Antibody design against a Salinimonas Hpt domain

The antibody Fv covered a mostly helical face of an Hpt domain-containing protein from Salinimonas. This surface combined hydrophobic leucine, methionine and isoleucine side chains with basic residues and several acidic groups, and extended to the target's N-terminal tail. Nothing was measured at the bench; all structures and outcomes came from computational prediction.

Target sequence: MSDTPITFNREGALQRLMNNETLLNRILEIFFGQAETRLSDIRQDIQQGRYSDAQATTHGLKGSAGEVGAERLHRCLGDLEKALKENSAQAEELYKVAVVEYQQFSQQAR

Starting design: VH: EVQLQQSGTVLARPGASVKMSCEASGYTFTSFIMHWVKQRPGQGLEWIGAISPGNGLTSYIQKFKGKAKLTAVTSTTSVYMELSSLTNEDSAVYYCTLFNDYLFEDYWGQGTLVTVSA VL: EIVLTQSPVTLSVTPGDSVSLSCRASRDIDYYLHWFQQTSHESPRLLIKYADTLQSGIPSRFSGSGSGTDFTLSINSVETEDFGMYFCQQSVTYPYTFGGGTKLEIK

Structure prediction before any mutation:
């Protein structure tokens, strides 16, 4: 299949855990326990011009999104990370896209 | 501290079977998938299969279906791999590993050397 | 089963050189590609997960890129401890598979 990222690849994430639903739920709980704080930190760092700090937090959140199968969020965070590395003015718009994708993921995964 | 301790070197004859172990400690045994990897001398890595101790499910690559059998024993937090109908092609180091599993660094056993000779 | 093709098979370089190692998948695997290093006779070690996420304790001279079918591991300014084997591995679906490896050796 051509690479079309989806909001939550639950089937893929569950399959990698050999259908252990309890483990998947625990992993998602950990992700959600950290994600909103990290998004808030990214926003504050962007607003205060600390793009290097924002990039570091974005990188970590991107890795966590990949682990839980949040494929669209992972893609958006990759775009945001690139913009932050380049000091692009597009970083604030890309942050807003990432928040929307996080909210979509949360709605499907919770 | 996560540790994967593998059983010792095996010398076997063609046609025999061998059963090797990987004892896990330092984490909740039923919460993670254990993978097995083969490496012949001077060659690359081959994924053999994996087992979920929490539900007993296994997966194998086609080459190892019927050749390798993975089992888990929760009371001793151990996974066993049995290789049957041994040939010289089975001479290799076999690793157990918790790699690229969610939220953890990879952990590898030290390897079990299997040598098959007449 | 997903085939991962690594190139080159061998890369001979002098310490200080920068290099790129290629991994190509037989089908689209999105970002579910990982890179392992094996130096000497020790167990392999994860360098990069999910195409570009550098693991804790791995030097920043290592980086990963790519998605879909084409992936690259880059090493800026190779150091003597970097010589050894590099393998890519996919986790998009079982069975998992490894690439054939690239040997990084001193010129």

Residues were numbered sequentially along each chain, not by an antibody convention. Each mutant was made from, and compared with, the best design so far, called the baseline.

1. Light-chain p.Asp30Leu replaced an aspartate near target Asp3 and Glu71, and light-chain p.Ser91Gly removed a side chain that grazed target Arg16. The mutant ranked higher and became the baseline. Light-chain Leu30 packed against target Asp3, Pro5 and Glu71, while the glycine stayed at the margin of target Arg16. Relief of repulsion between acidic groups was a plausible reason, although neither mutation was tested alone.

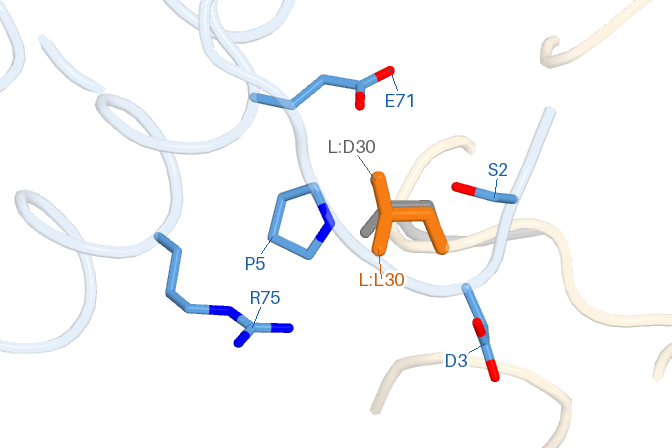
Light-chain p.Asp30Leu, with the old side chain in gray, the new one in orange, and target residues including Asp3, Pro5 and Glu71 in blue. Here and below, any dashes link polar atoms that lie close in one sampled model; the text follows the consensus of the predictions, so the two can differ.

2. Light-chain p.Tyr31Arg and p.Tyr32Gly changed adjacent tyrosines. The first had rested on target Gly66, Glu71 and His74; the second had contacted target Met1 and Arg16 and hydrogen-bonded to Glu71. This mutant was predicted to bind far worse. It could not be placed reliably on the target, perhaps because neither a flexible arginine nor a glycine could reproduce the aromatic packing.

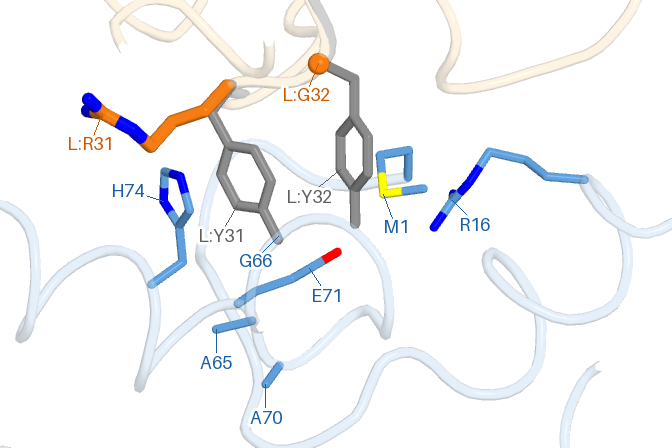
Light-chain p.Tyr31Arg and p.Tyr32Gly, laid onto the baseline pose near target Arg16, Gly66, Glu71 and His74.

3. Heavy-chain p.Ile33Leu altered a residue packed against target Leu17 and Met18, and light-chain p.Tyr96Leu altered one that only brushed target Arg16. The pair underperformed severely in silico. No dependable binding geometry emerged, so it remained unclear whether the shifted branch point or the missing ring was responsible.

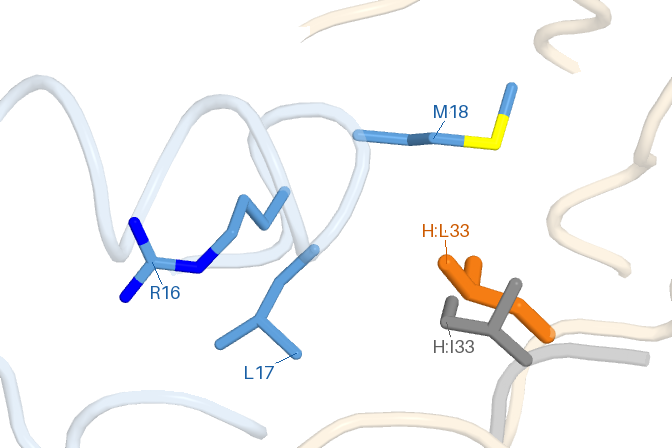
Heavy-chain p.Ile33Leu beside target Arg16, Leu17 and Met18.

4. Heavy-chain p.Gly54Tyr and p.Tyr102Leu were combined with light-chain p.Tyr32Asp and p.Val92Thr. The glycine had lacked a steady partner, and heavy-chain Tyr102 had covered target Leu23 and Ile27. Light-chain Tyr32 had hydrogen-bonded to target Glu71, and the valine had touched target Met1. The mutant ranked far lower. Its position was uncertain; an aspartate near target Glu71 may have been unfavorable, but the four effects could not be separated.

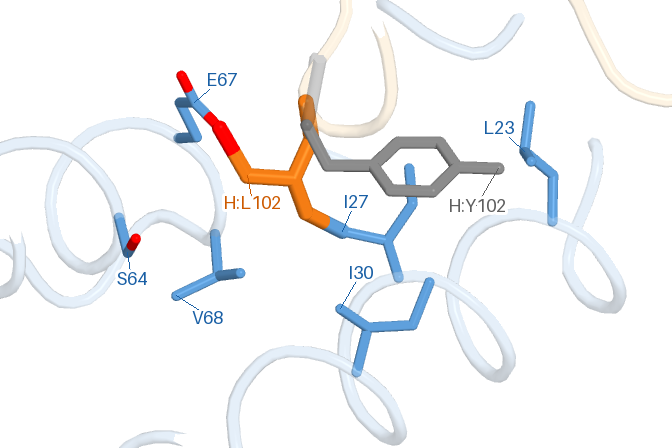
Heavy-chain p.Tyr102Leu near target Leu23, Ile27, Ile30 and Glu67.

5. Heavy-chain p.Tyr102Phe and light-chain p.Tyr32Phe and p.Tyr94Phe each removed a hydroxyl, while light-chain p.Gly91Ser restored the serine near target Arg16. The tyrosines had, respectively, packed against target Leu23 and Ile27, bonded to Glu71, and bonded to the Arg16 backbone. The result was greatly inferior by the score. No reliable complex was obtained even with every ring retained, suggesting that at least one hydroxyl mattered.

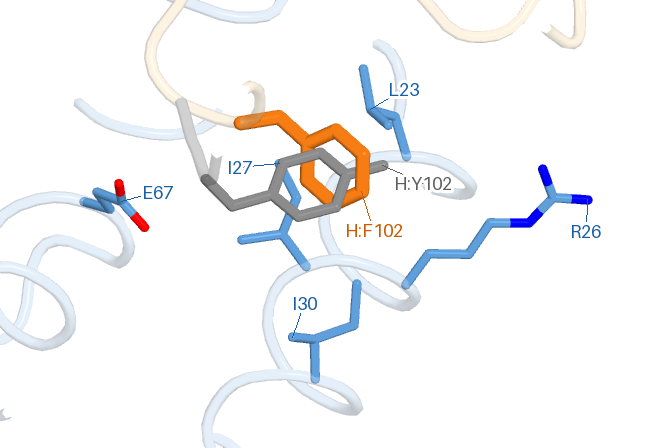
Heavy-chain p.Tyr102Phe with target Leu23, Arg26, Ile27 and Ile30.

6. Heavy-chain p.Gly54Phe and p.Asp101Tyr came with light-chain p.Asp28Glu and p.Gly91Leu. Heavy-chain Gly54 had made no lasting contact and Asp101 had lain against target Glu67; light-chain Asp28 had adjoined target Asp3, and light-chain Gly91 had skimmed target Arg16. The mutant outperformed the baseline in silico, and all four mutations were kept. The phenylalanine reached target Asn20, the glutamate and leucine kept their predecessors' partners, and the tyrosine had no steady contact. Added packing or removal of an acid beside target Glu67 might have helped.

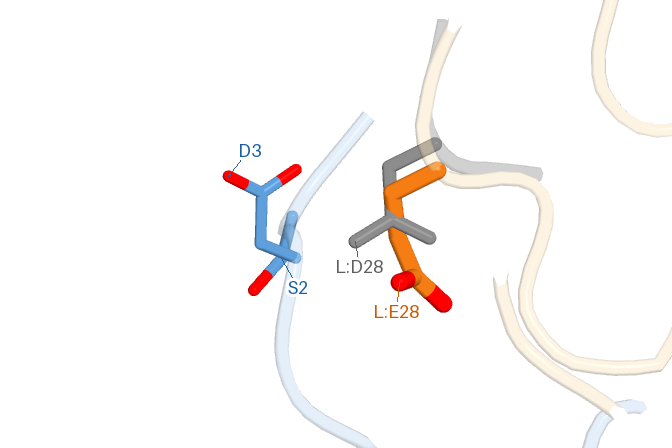
Light-chain p.Asp28Glu next to target Ser2 and Asp3.

7. Heavy-chain p.Tyr102Leu was paired with light-chain p.Tyr32Asp. The heavy-chain tyrosine now hydrogen-bonded to target Arg16 and touched Leu17, Ile27 and Glu67; the light-chain one lay against target Arg16 and bonded to Glu71. Predicted binding was far worse. The leucine met target Ile27 and Ile30, and the aspartate formed a salt bridge with target Arg16. That charge pair apparently could not make up for the lost tyrosine contacts.

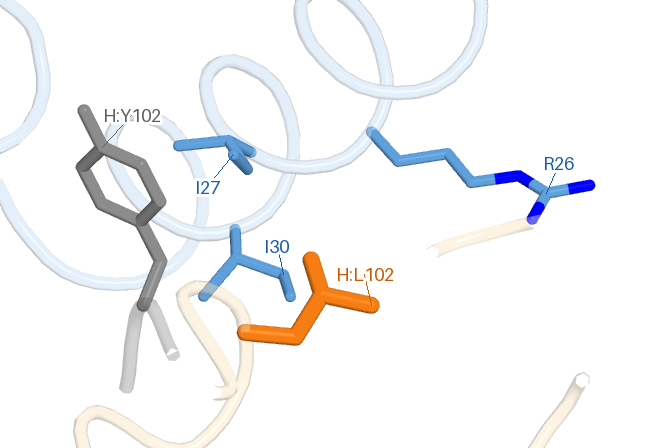
Heavy-chain p.Tyr102Leu near target Arg26, Ile27 and Ile30, with the baseline laid onto the new pose.

8. Heavy-chain p.Tyr102Leu, removing the same contacts, was joined by light-chain p.Leu30Glu, where leucine had packed against target Pro5 and Glu71. This mutant ranked lower. Heavy-chain Leu102 again found target Ile27 and Ile30, but the glutamate scarcely reached target Asp3 and Pro5. Returning a negative charge to this acidic neighborhood was a likely cost.

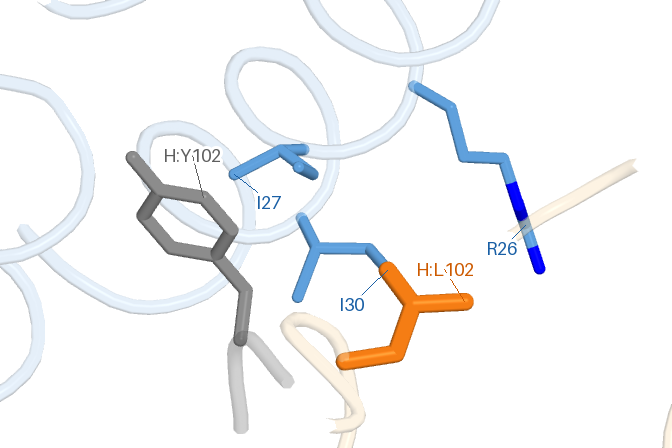
Heavy-chain p.Tyr102Leu and target Arg26, Ile27 and Ile30, with the baseline superimposed on the mutant pose.

9. Heavy-chain p.Leu57Thr, at a residue touching target Asn19, accompanied heavy-chain p.Tyr102Leu, at the tyrosine bonded to target Arg16. The ranking was essentially unchanged, and the baseline stayed. The threonine contacted target Met18, and the leucine target Ile27 and Ile30. Unless the effects cancelled, heavy-chain Leu102 was tolerated, which pointed to the light-chain mutations as the main liabilities in mutants 7 and 8.

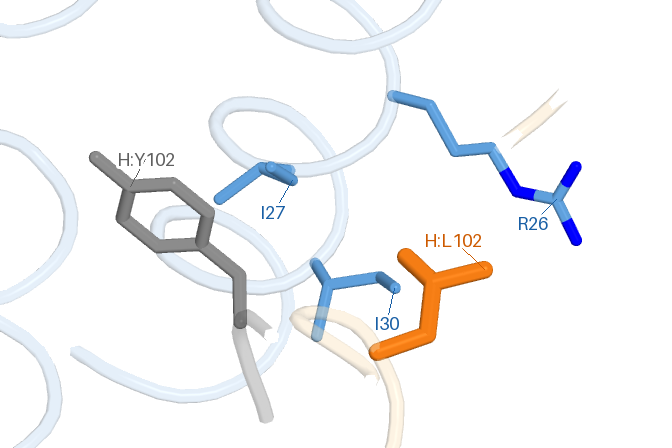
Heavy-chain p.Tyr102Leu beside target Arg26, Ile27 and Ile30, with the earlier binder overlaid on the new pose.

10. Heavy-chain p.Phe54Gly and light-chain p.Glu28Asp reverted residues touching target Asn20 and Asp3, respectively. Alongside them, heavy-chain p.Tyr102Phe and light-chain p.Tyr32Phe changed the hydrogen-bond partners of target Arg16 and Glu71. In silico, the mutant underperformed by a wide margin. Its binding mode was unresolved. Since heavy-chain position 102 had managed without a hydroxyl, suspicion fell on the loss of the light-chain one, though the reversions could have contributed.

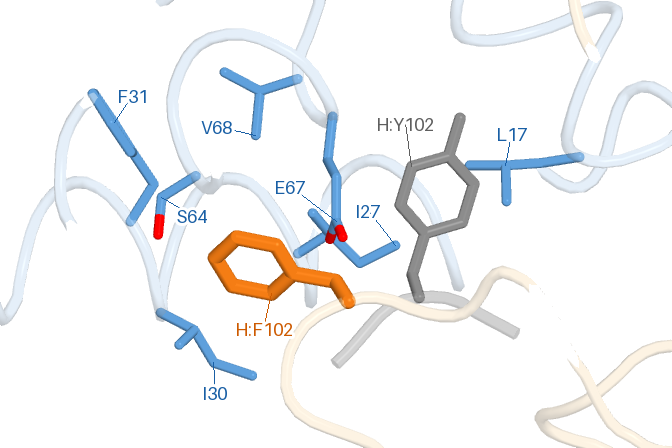
Heavy-chain p.Tyr102Phe among target Leu17, Ile27, Ile30 and Glu67.

11. Heavy-chain p.Phe54Gly and p.Tyr102Leu removed one ring lying on target Asn20 and another spanning target Leu17, Ile27 and Glu67. The mutant was predicted to bind about as well as the baseline and was not retained. The glycine hardly touched target Asn20, and the leucine contacted target Ile30. Heavy-chain Tyr101 settled against target Ile27 and Glu67, possibly compensating for its neighbor.

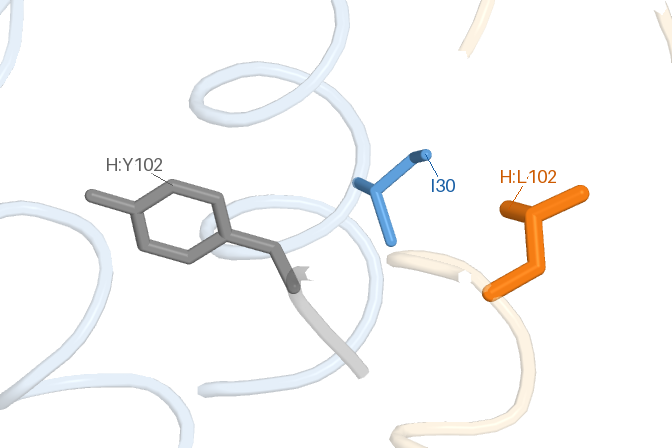
Heavy-chain p.Tyr102Leu by target Ile30, with the baseline laid onto the new pose.

12. Heavy-chain p.Pro53Gln changed a residue with no stable target contact, and light-chain p.Leu54Arg one that grazed target His59. Superior by the score, this mutant became the baseline. The arginine hydrogen-bonded through its backbone to target His59, while the glutamine found no partner. Heavy-chain Ser31, Leu57 and Tyr101 gained contacts with target Asn20, Met18 and Ile27, respectively, and heavy-chain Tyr102 left target Ile27 and Glu67. The benefit may have come from an adjusted fit, since the new side chains offered no direct explanation.

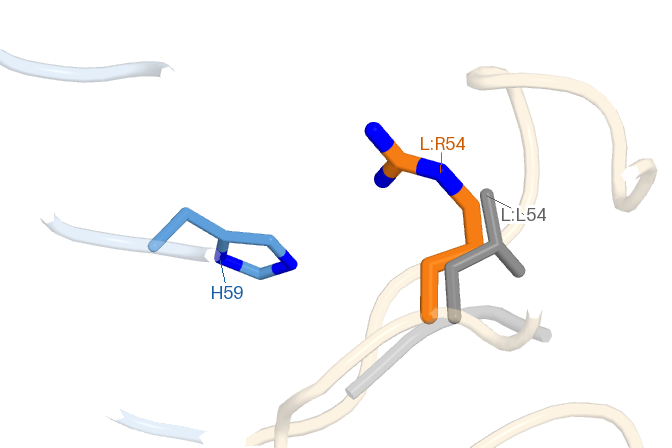
Light-chain p.Leu54Arg alongside target His59.

13. This mutant carried heavy-chain p.Ser31Ile and p.Phe54Gly with light-chain p.Leu30Asn and p.Thr93Asp. Both heavy-chain residues had engaged target Asn20, the serine by a hydrogen bond; the leucine had rested on target Pro5, and the threonine had brushed target Gln15. It ranked lower. The isoleucine reached target Leu23, and the asparagine and aspartate hydrogen-bonded to target Glu71 and Gln15, respectively. These gains were perhaps outweighed by lost contacts at target Asn20 and Pro5, and between light-chain Tyr94 and the target Arg16 backbone.

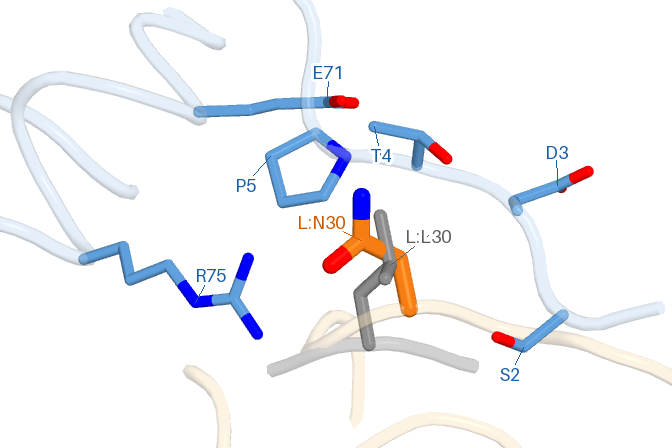
Light-chain p.Leu30Asn near target Asp3, Pro5 and Glu71.

14. Heavy-chain p.Tyr102Gly removed a ring that now lay on target Leu23, Arg26 and Ile30, and light-chain p.Tyr32Asp replaced the tyrosine contacting target Arg16 and Glu71. Binding was predicted to be much worse. Both replacements made only glancing contacts, and light-chain Tyr31 lost its hydrogen bond to the target Gly66 backbone. The smaller residues probably left both sites poorly filled.

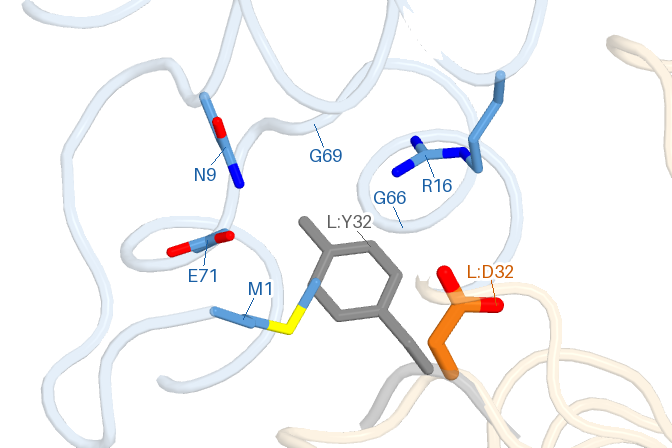
Light-chain p.Tyr32Asp with target Arg16, Gly66 and Glu71.

15. Heavy-chain p.Phe54Tyr modified the ring on target Asn20, while heavy-chain p.Tyr101Lys replaced the ring on target Leu17, Ile27 and Glu67. The mutant ranked far lower. Both new residues kept those partners, and the lysine added a salt bridge to target Glu67, so the contacts did not readily explain the drop. Burying a charge beside hydrophobic residues was one possible cost.

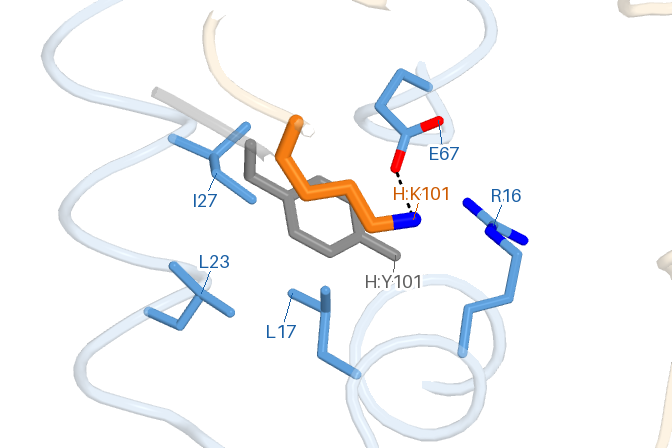
Heavy-chain p.Tyr101Lys among target Leu17, Leu23, Ile27 and Glu67.

16. Light-chain p.Val92Asp and p.Tyr94Leu were introduced together. The valine had touched target Met1; the tyrosine had packed against target Gln15 and Met18 and bonded to the Arg16 backbone. The mutant outperformed the baseline in silico and replaced it. The aspartate made little contact, but the leucine packed against target Gln15 and bonded to it through its own backbone. Light-chain Leu30 and Leu91 gained packing on target Glu71 and Arg16, respectively, as did heavy-chain Ser59 on target Met18. A closer fit may have offset the lost hydrogen bonds, including one from heavy-chain Asn55 to the target Met18 backbone.

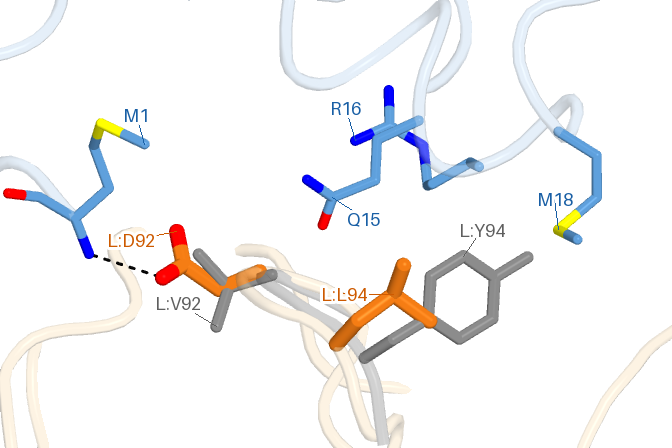
Light-chain p.Tyr94Leu and p.Val92Asp near target Met1, Gln15, Arg16 and Met18.

17. Heavy-chain p.Ala50Met enlarged a residue at the edge of target Met18. Light-chain p.Tyr96Phe changed a tyrosine that now packed against target Arg16 and hydrogen-bonded to its backbone and to target Gln15. The pair was inferior by the score. The phenylalanine retained only the packing, and the methionine contacted target Met18 while heavy-chain Leu57 and Ser59 ceased to. Either the missing hydroxyl or crowding could have been responsible.

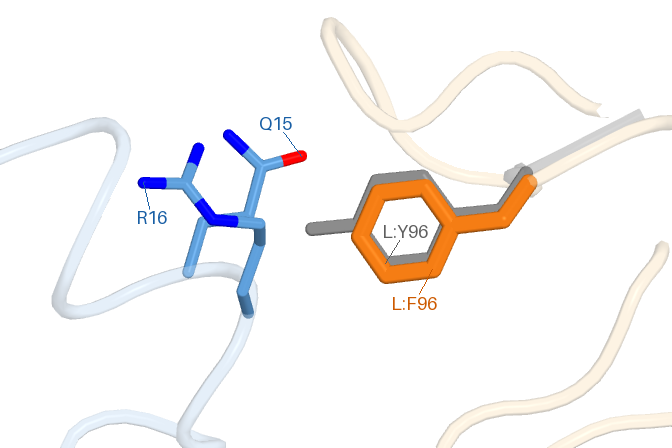
Light-chain p.Tyr96Phe beside target Gln15 and Arg16.

Mutant 16 was the best design overall, with a confidently modelled interface, and was predicted to bind far better than the start. Relative to that design, it carried heavy-chain p.Pro53Gln, p.Gly54Phe and p.Asp101Tyr, and light-chain p.Asp28Glu, p.Asp30Leu, p.Leu54Arg, p.Ser91Leu, p.Val92Asp and p.Tyr94Leu.

Final design: VH: EVQLQQSGTVLARPGASVKMSCEASGYTFTSFIMHWVKQRPGQGLEWIGAISQFNGLTSYIQKFKGKAKLTAVTSTTSVYMELSSLTNEDSAVYYCTLFNYYLFEDYWGQGTLVTVSA VL: EIVLTQSPVTLSVTPGDSVSLSCRASREILYYLHWFQQTSHESPRLLIKYADTRQSGIPSRFSGSGSGTDFTLSINSVETEDFGMYFCQQLDTLPYTFGGGTKLEIK

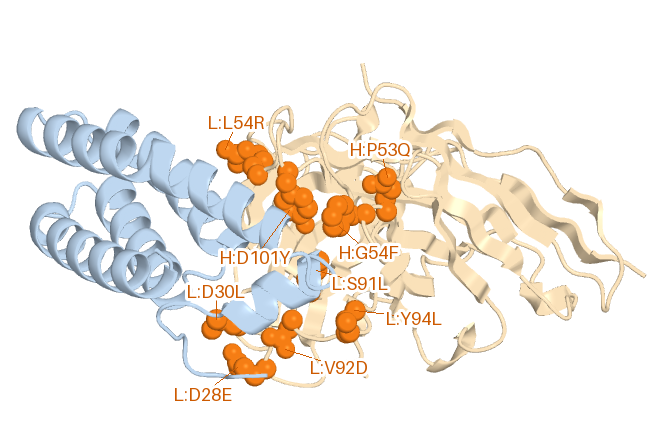
The final complex, with the target in pale blue, the binder in pale orange, and side chains differing from the start as orange spheres.

The predictions favored light-chain tyrosines that combined packing with hydrogen bonding: position 31 at target Gly66, position 32 at target Arg16 and Glu71, and position 96 at target Gln15 and Arg16. Every mutant lacking light-chain Tyr32 ranked far lower, although each had other mutations. The favored designs also had leucine at light-chain position 30, beside target Pro5 and Glu71. In the final one, light-chain Leu94 met target Gln15, and light-chain Asp52, never varied, formed a salt bridge with target Lys62.

On the heavy-chain side, the predictions favored Ile33 against target Leu17 and Met18, and an uncharged aromatic residue at position 101 against target Leu17, Ile27 and Glu67. Heavy-chain positions 54 and 102 seemed more permissive, together accepting glycine and leucine. The predictions disfavored combinations that put acids at light-chain positions 30 or 32, placed a charge at heavy-chain position 101, or removed hydroxyls from light-chain Tyr32 or Tyr96. A new salt bridge did not rescue either mutant that gained one in place of a packed tyrosine.